Interviewer: The target is glycerate kinase from Paracoccus, with this sequence: MKKRQLLARADLVITAEGALDGQSPYGKVPCEVARRAEALGVPTVALAGTIGKGARQTYEHGIAAYASIMRRPCSLGKAIDEGGKLLRAAAENTMRMLLVGQRLAWRARDA

The starting minibinder is: MRRRRAGIEIESDGDSLFISVEEIRSPEERARAVEEALRRIRGRRAREVVIRTPDFELELVGSRNEDLLEFARAALAVLAR

Predicted complex (target, then binder):
């Protein structure tokens, strides 16, 4: 049995895109990735700079959760100019939330 | 090419970049390993980044290469603690 065939199954997918909205389920990368991951039993979380109208529809198309890259309201110009810093902060918060979730699951298993 | 350094291993395979993170007890060694890993992935082109820890595997996907690497930077900083 090849160990490589047992490896490389992600436990979580995170997508980072410019926008997430009601059009995302129809041919956009986040939901295409999410549908493939869902077929394998893998949840997807989407981070996006813009959360637009209808973003909640993505829950029905494989997105388990989504969040804005922005930490607080700001102008579009500032979001574009500082996108890398905002993405890094959002990624850190996302990873910290994942560790909290892992800790909860671990405590339940140990109980 | 596989490279293993102080608890962080980096592999490239086509358009995928694999980063394996192992437990590093020393805070100083951990910080150095993260900075070195970030230096090694800088300038790389990838359509996805896979980060592996002993407990889980995370796949990062995005349309912009720079966004993927910036996410990987943040994840490594958190996961290697």
């Amino acid at each position: 049995m090849k160990k490589r065939q047992l490896l490389a199954r992600a436990d979580l997918v995170i997508t980072a895109e410019g926008a997430l909205d009601g059009q995302s389920p129809y041919g956009k990368v986040p939901c295409e990735v999410a549908r493939r991951a869902e077929a394998l039993g893998v949840p997807t979380v989407a981070l996006a700079g813009t959360i637009g109208k209808g973003a909640r529809q993505t829950y029905e198309h494989g997105i388990a959760a989504y969040a804005s890259i922005m930490r607080r309201p700001c102008s579009l110009g500032k979001a574009i100019d500082e996108g890398g810093k905002l993405l890094r902060a959002a990624a850190e918060n996302t990873m910290r939330m994942l560790l909290v979730g892992q800790r909860l699951a671990w405590r339940a298993r140990d109980a | 090419m596989r490279r293993r350094r102080a608890g962080i291993e980096i592999e490239s395979d086509g358009d995928s970049l694999f980063i394996s993170v192992e437990e590093i007890r020393s805070p100083e060694e951990r910080a150095r390993a993260v900075e070195e890993a970030l230096r090694r992935i800088r300038g790389r082109r990838a359509r996805e980044v896979v980060i592996r820890t002993p407990d889980f595997e995370l796949e990062l996907v995005g349309s912009r290469n720079e966004d993927l690497l910036e996410f990987a930077r943040a994840a490594l900083a958190v996961l290697a603690r």

Designer: All structures and effects on binding here are computed predictions, which only experiments could confirm.

Interviewer: What does V78L+L79S do in the binder's second helix?

Designer: It comes out behind the starting design in the prediction. L78 keeps target M95 and trades E92 for R96, but serine at 79 loses leucine's packing on M95. Losing that hydrophobic contact is a plausible cause, though the two mutations aren't separated.

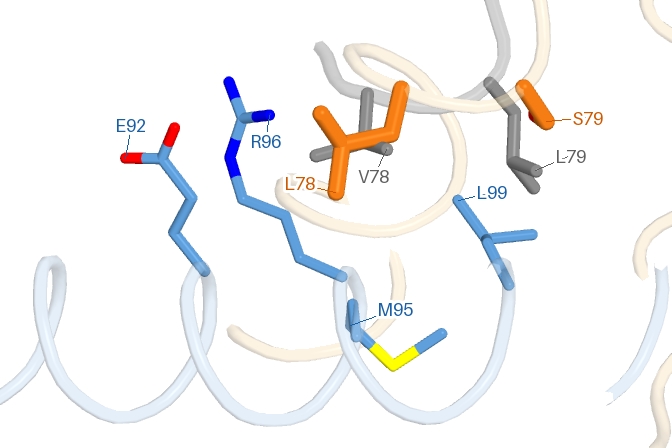
V78L+L79S, with old side chains gray, new ones orange, and target E92, M95, R96 and L99 blue. These views use one predicted model apiece and draw its polar contacts as dashes; the description keeps to bonds found in a majority of the models.

Interviewer: And V61Y+E70D+V78D+L79V, across the fourth strand and second helix?

Designer: That variant falls far behind, with no reliable placement on the target. Originally, binder E70 forms a salt bridge with target R88, and binder V78 and L79 pack against target M95. Shortening these side chains and putting a charge beside methionine could all hurt.

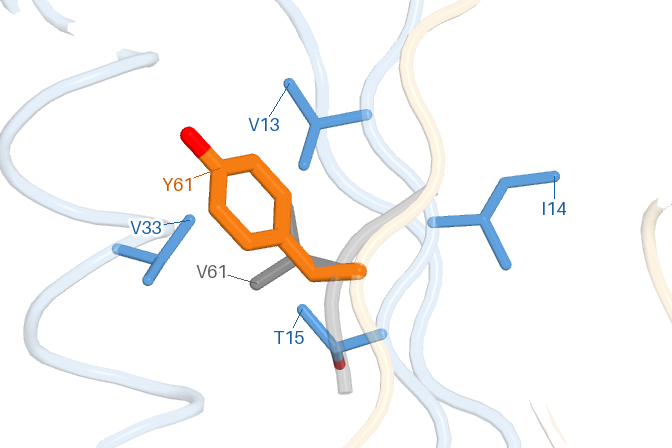
V61Y beside target V13, I14, T15 and V33.

Interviewer: What about A74G alone, in the second helix?

Designer: It comes out ahead in the prediction and becomes the current lead. Alanine packs against target R88, A91 and E92, whereas glycine only grazes them. The contacts don't explain the gain, though space may be tight there.

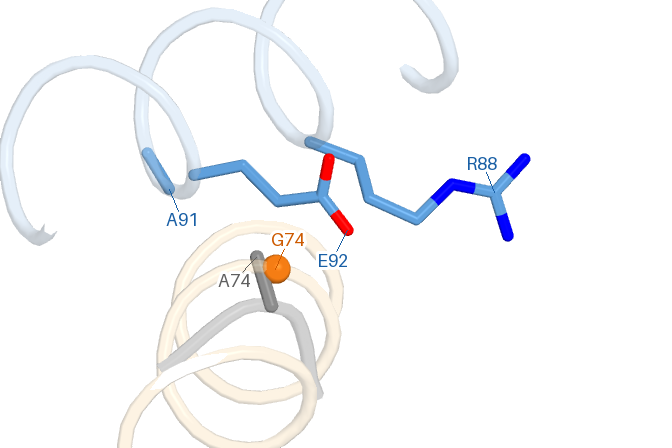
A74G facing target R88, A91 and E92.

Interviewer: Building on that, how does D13E+D55E+F71Y+L79E fare?

Designer: It lands far behind. In the second helix, binder F71 sits against target I14, L47, A91 and M95, while tyrosine contacts A16 and L87 instead. Binder E79 loses target M95, and neither E13 nor E55 makes a lasting contact. Disrupted hydrophobic packing seems the likeliest cost.

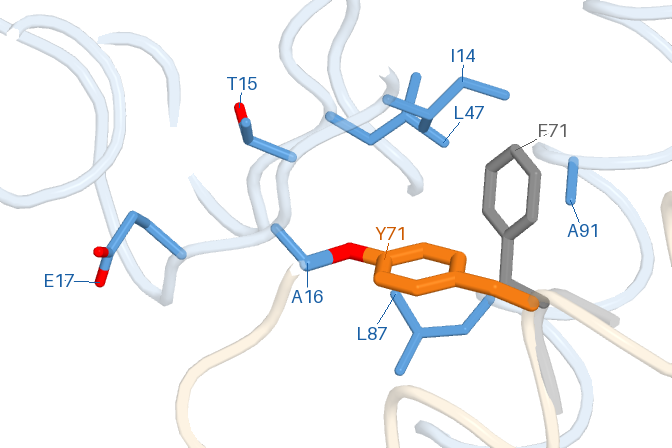
F71Y among target I14, A16, L47, L87 and A91.

Interviewer: What happens with L58R, in the fourth strand?

Designer: The prediction puts it far behind and finds no trustworthy pose. Leucine packs against target L12 and M95, and a long, charged arginine probably cannot settle into that nonpolar site.

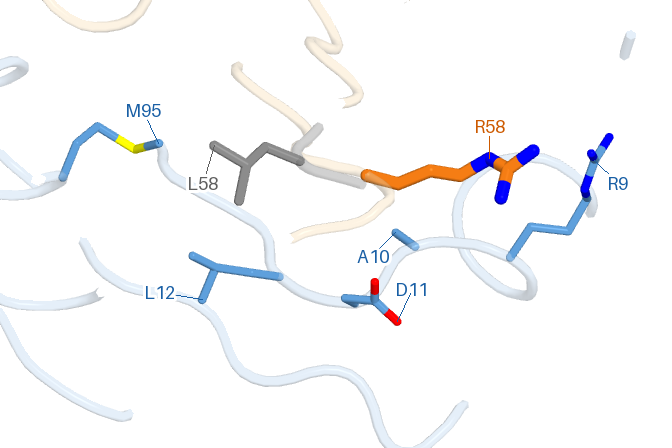
L58R near target D11, L12 and M95.

Interviewer: And S16V+L58E+S63T+E70D?

Designer: Also far behind, with the binder's placement uncertain. Binder S16 has no stable contact, but the others do: L58 packs on target L12 and M95, S63 hydrogen-bonds to target E17, and E70 pairs with target R88. Given L58R, charge at 58 is a reasonable suspect.

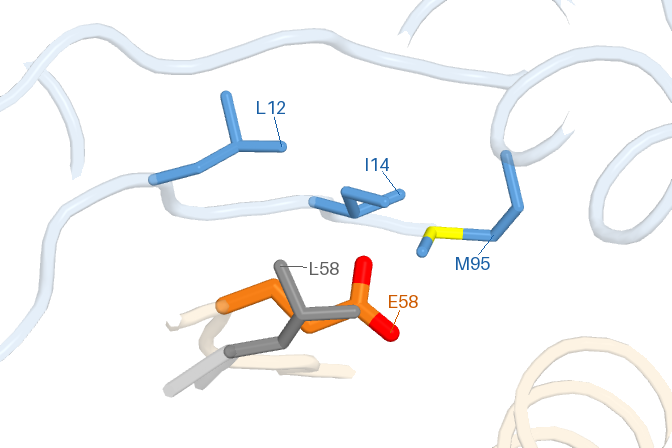
L58E beside target L12, I14 and M95.

Interviewer: How about E59L+V61I, both in the fourth strand?

Designer: This pair comes out far ahead and is the new current lead. Both positions keep their backbone hydrogen bonds, 59 with target L12 and I14, and 61 with target I14 and A16. Leucine adds packing on target L6, L7 and V13, while isoleucine touches V33 as valine did. Covering that hydrophobic patch with leucine probably helps, although neither mutation appears alone.

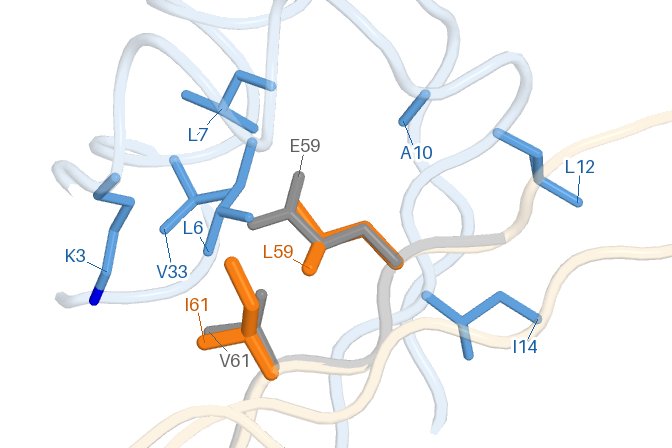
E59L+V61I with target L6, L7, L12, I14 and V33.

Interviewer: What does E57Q+G62A+R64S+R81Q do?

Designer: It moves ahead in the prediction, and all four mutations carry forward. In the fourth strand, Q57 gives up a salt bridge to target R9 and a backbone bond to L12, but stays bonded to D11. Binder A62 and S64 make little or no contact. Q81 removes a positive charge near target R96, which may relieve repulsion, but the credit can't be assigned.

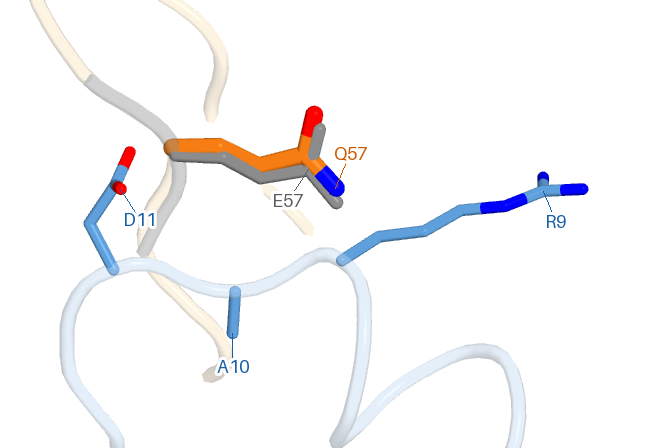
E57Q alongside target R9, A10 and D11.

Interviewer: And L58F?

Designer: It finishes about level, so the current lead keeps leucine. Phenylalanine retains target L12 and M95 and adds I14. The site seems to accept a larger hydrophobic group without rewarding it.

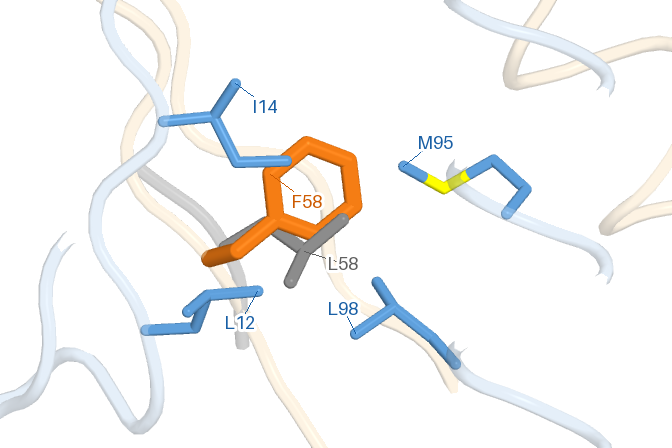
L58F among target L12, I14, M95 and L98.

Interviewer: What comes of F71D?

Designer: That one comes out behind. The ring packs on target I14, L47 and A91, which aspartate hardly reaches. A short, charged side chain is presumably a poor match for this nonpolar surface.

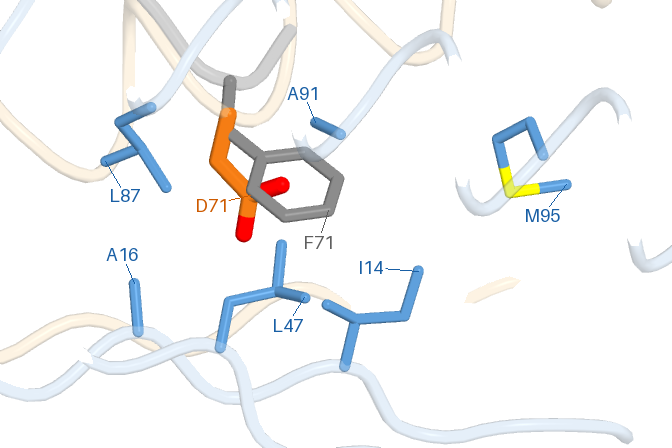
F71D facing target I14, L47, L87 and A91.

Interviewer: How does E48M+E66R compare?

Designer: The prediction is essentially unchanged, and neither is kept. In the third strand, methionine preserves glutamate's contact with target L6 and adds K3. In the second helix, arginine merely brushes target G84. These additions appear to matter little.

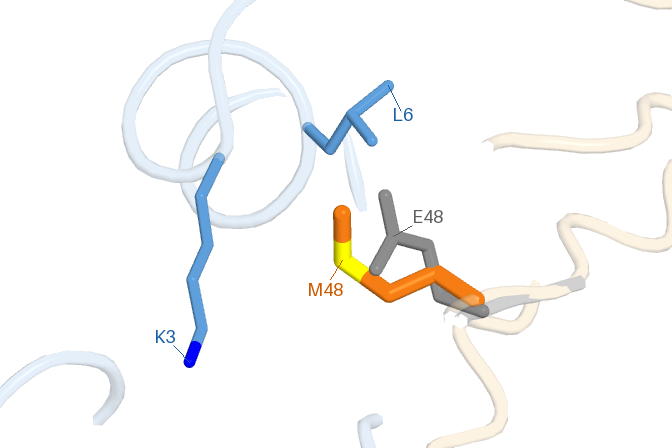
E48M next to target K3 and L6.

Interviewer: And E48M+L58T?

Designer: This variant trails the current lead. Methionine again touches target K3 and L6, while threonine keeps target L12 but exchanges M95 for I14. Since E48M was part of a level variant, the smaller, more polar residue at 58 is the likelier cause.

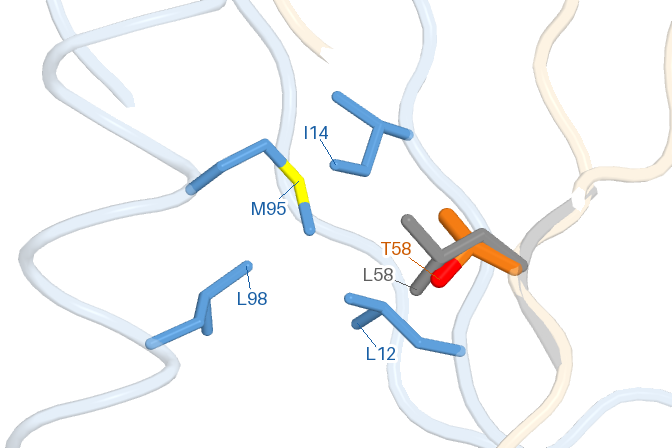
L58T with target L12, I14, M95 and L98.

Interviewer: What about D55S+L58E?

Designer: It comes out behind, and the binder shifts. Position 58 leaves target L12 and M95 for R9 and A10, taking over binder Q57's backbone pairing with target D11. In the binder's loop, S55 hydrogen-bonds through its backbone to target Q102. The strand may slip to avoid burying glutamate.

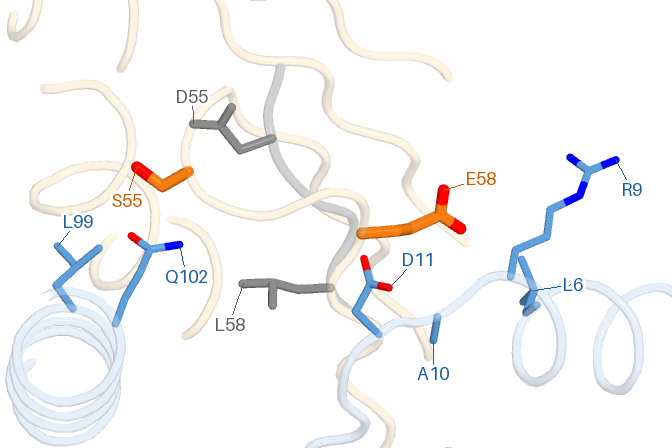
D55S+L58E, with the old binder laid onto the new pose, near target R9, A10, D11 and Q102.

Interviewer: How does I61L+R73M do?

Designer: It runs about even, leaving the current lead in place. Leucine keeps the backbone bonds and the contact with target V33, adding T15. Methionine still packs on target R88 without arginine's like charge, but binder R42 now lies near R88, possibly offsetting that relief.

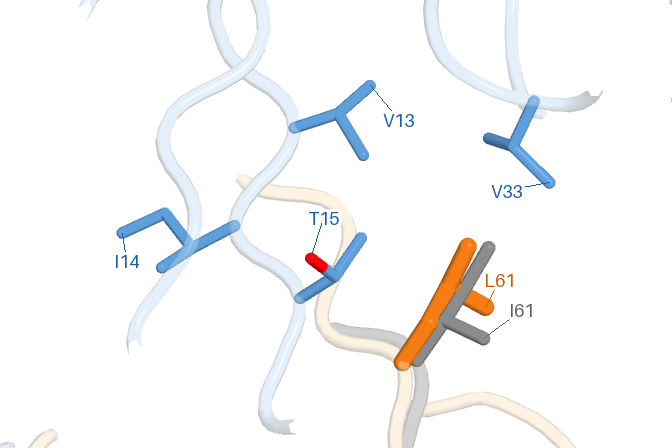
I61L beside target I14, T15 and V33.

Interviewer: And F18V+G74Y?

Designer: It drops far behind in the prediction. In the second strand, valine loses phenylalanine's packing on target L6. Tyrosine packs against target R88 and hydrogen-bonds to it, yet its bulk may crowd the facing helices. Either mutation could be responsible.

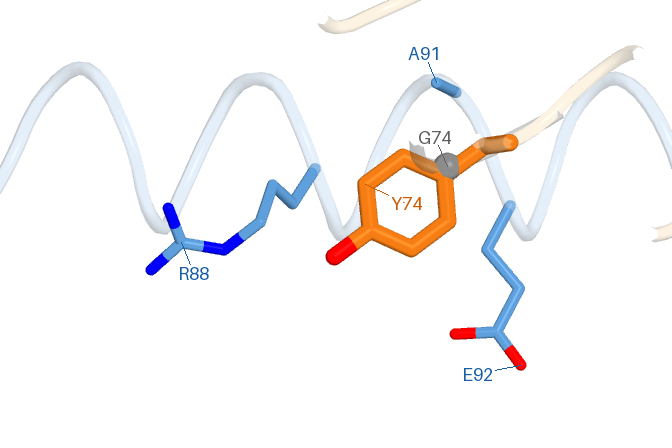
G74Y opposite target R88, A91 and E92.

Interviewer: What does D13E+F71W give?

Designer: A variant that comes out behind. In the first strand, E13 gains target M1, while tryptophan keeps target I14, L47 and A91 and adds L87 and M95. The contacts don't account for the loss, though the larger ring may fit awkwardly.

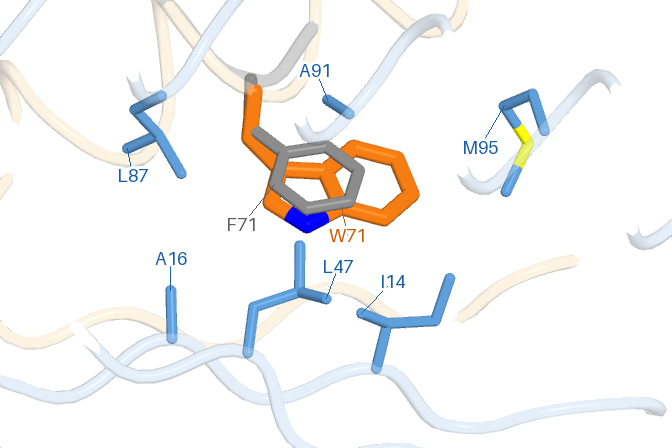
F71W among target I14, L47, L87, A91 and M95.

Interviewer: And V50M+G74R?

Designer: The prediction places it behind. Methionine, in the third strand, gains packing on target L6 and A10. Arginine packs on target R88 and A91, putting bulk and a like charge where glycine left room. That fits a preference for a small residue at 74, without isolating it.

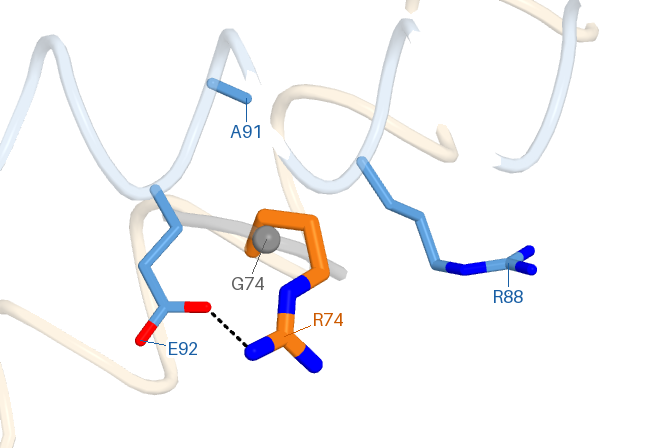
G74R facing target R88, A91 and E92.

Interviewer: What about F71L+A75I, in the second helix?

Designer: It is roughly level and isn't adopted. Leucine keeps only target I14, and isoleucine contacts target M95 as alanine did. The larger residue at 75 might compensate for the smaller one at 71.

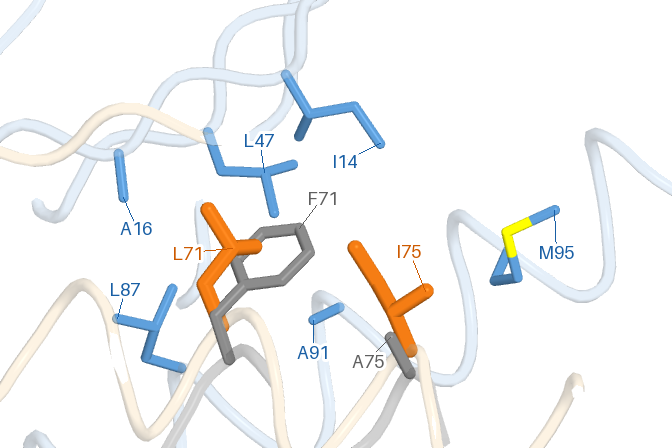
F71L+A75I with target I14, L47, A91 and M95.

Interviewer: Which design is best overall?

Designer: The one carrying E57Q+E59L+V61I+G62A+R64S+A74G+R81Q, which comes out far ahead of the start and has a confidently predicted interface. Its sequence is: MRRRRAGIEIESDGDSLFISVEEIRSPEERARAVEEALRRIRGRRAREVVIRTPDFQLLLIASSNEDLLEFARGALAVLAQ

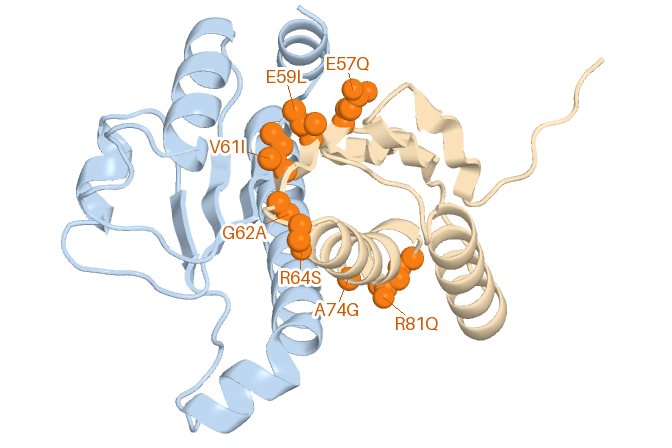
The final complex, with the target pale blue, the binder pale orange and side chains that differ from the start as orange spheres.

Interviewer: So what does this target want from a binder?

Designer: The predictions favor a strand whose backbone, at binder positions 57, 59 and 61, pairs with target D11, L12, I14 and A16. They favor hydrophobic side chains along it: leucine or phenylalanine at 58 against target L12 and M95, leucine at 59 over target L6, L7 and V13, and isoleucine or leucine at 61 by target V33.

On the binder's helix, they favor phenylalanine at 71 against target I14, L47 and A91, with leucine tolerated alongside A75I, and glycine at 74. The best design also keeps binder E70 paired with target R88, and nonpolar residues at 75, 78 and 79 around target M95.

They disfavor charged or polar residues at 58 and aspartate at 71. Combined mutations also caution against tyrosine or tryptophan at 71, bulk at 74 and polar residues at 79. Extra contacts alone don't ensure better predicted binding.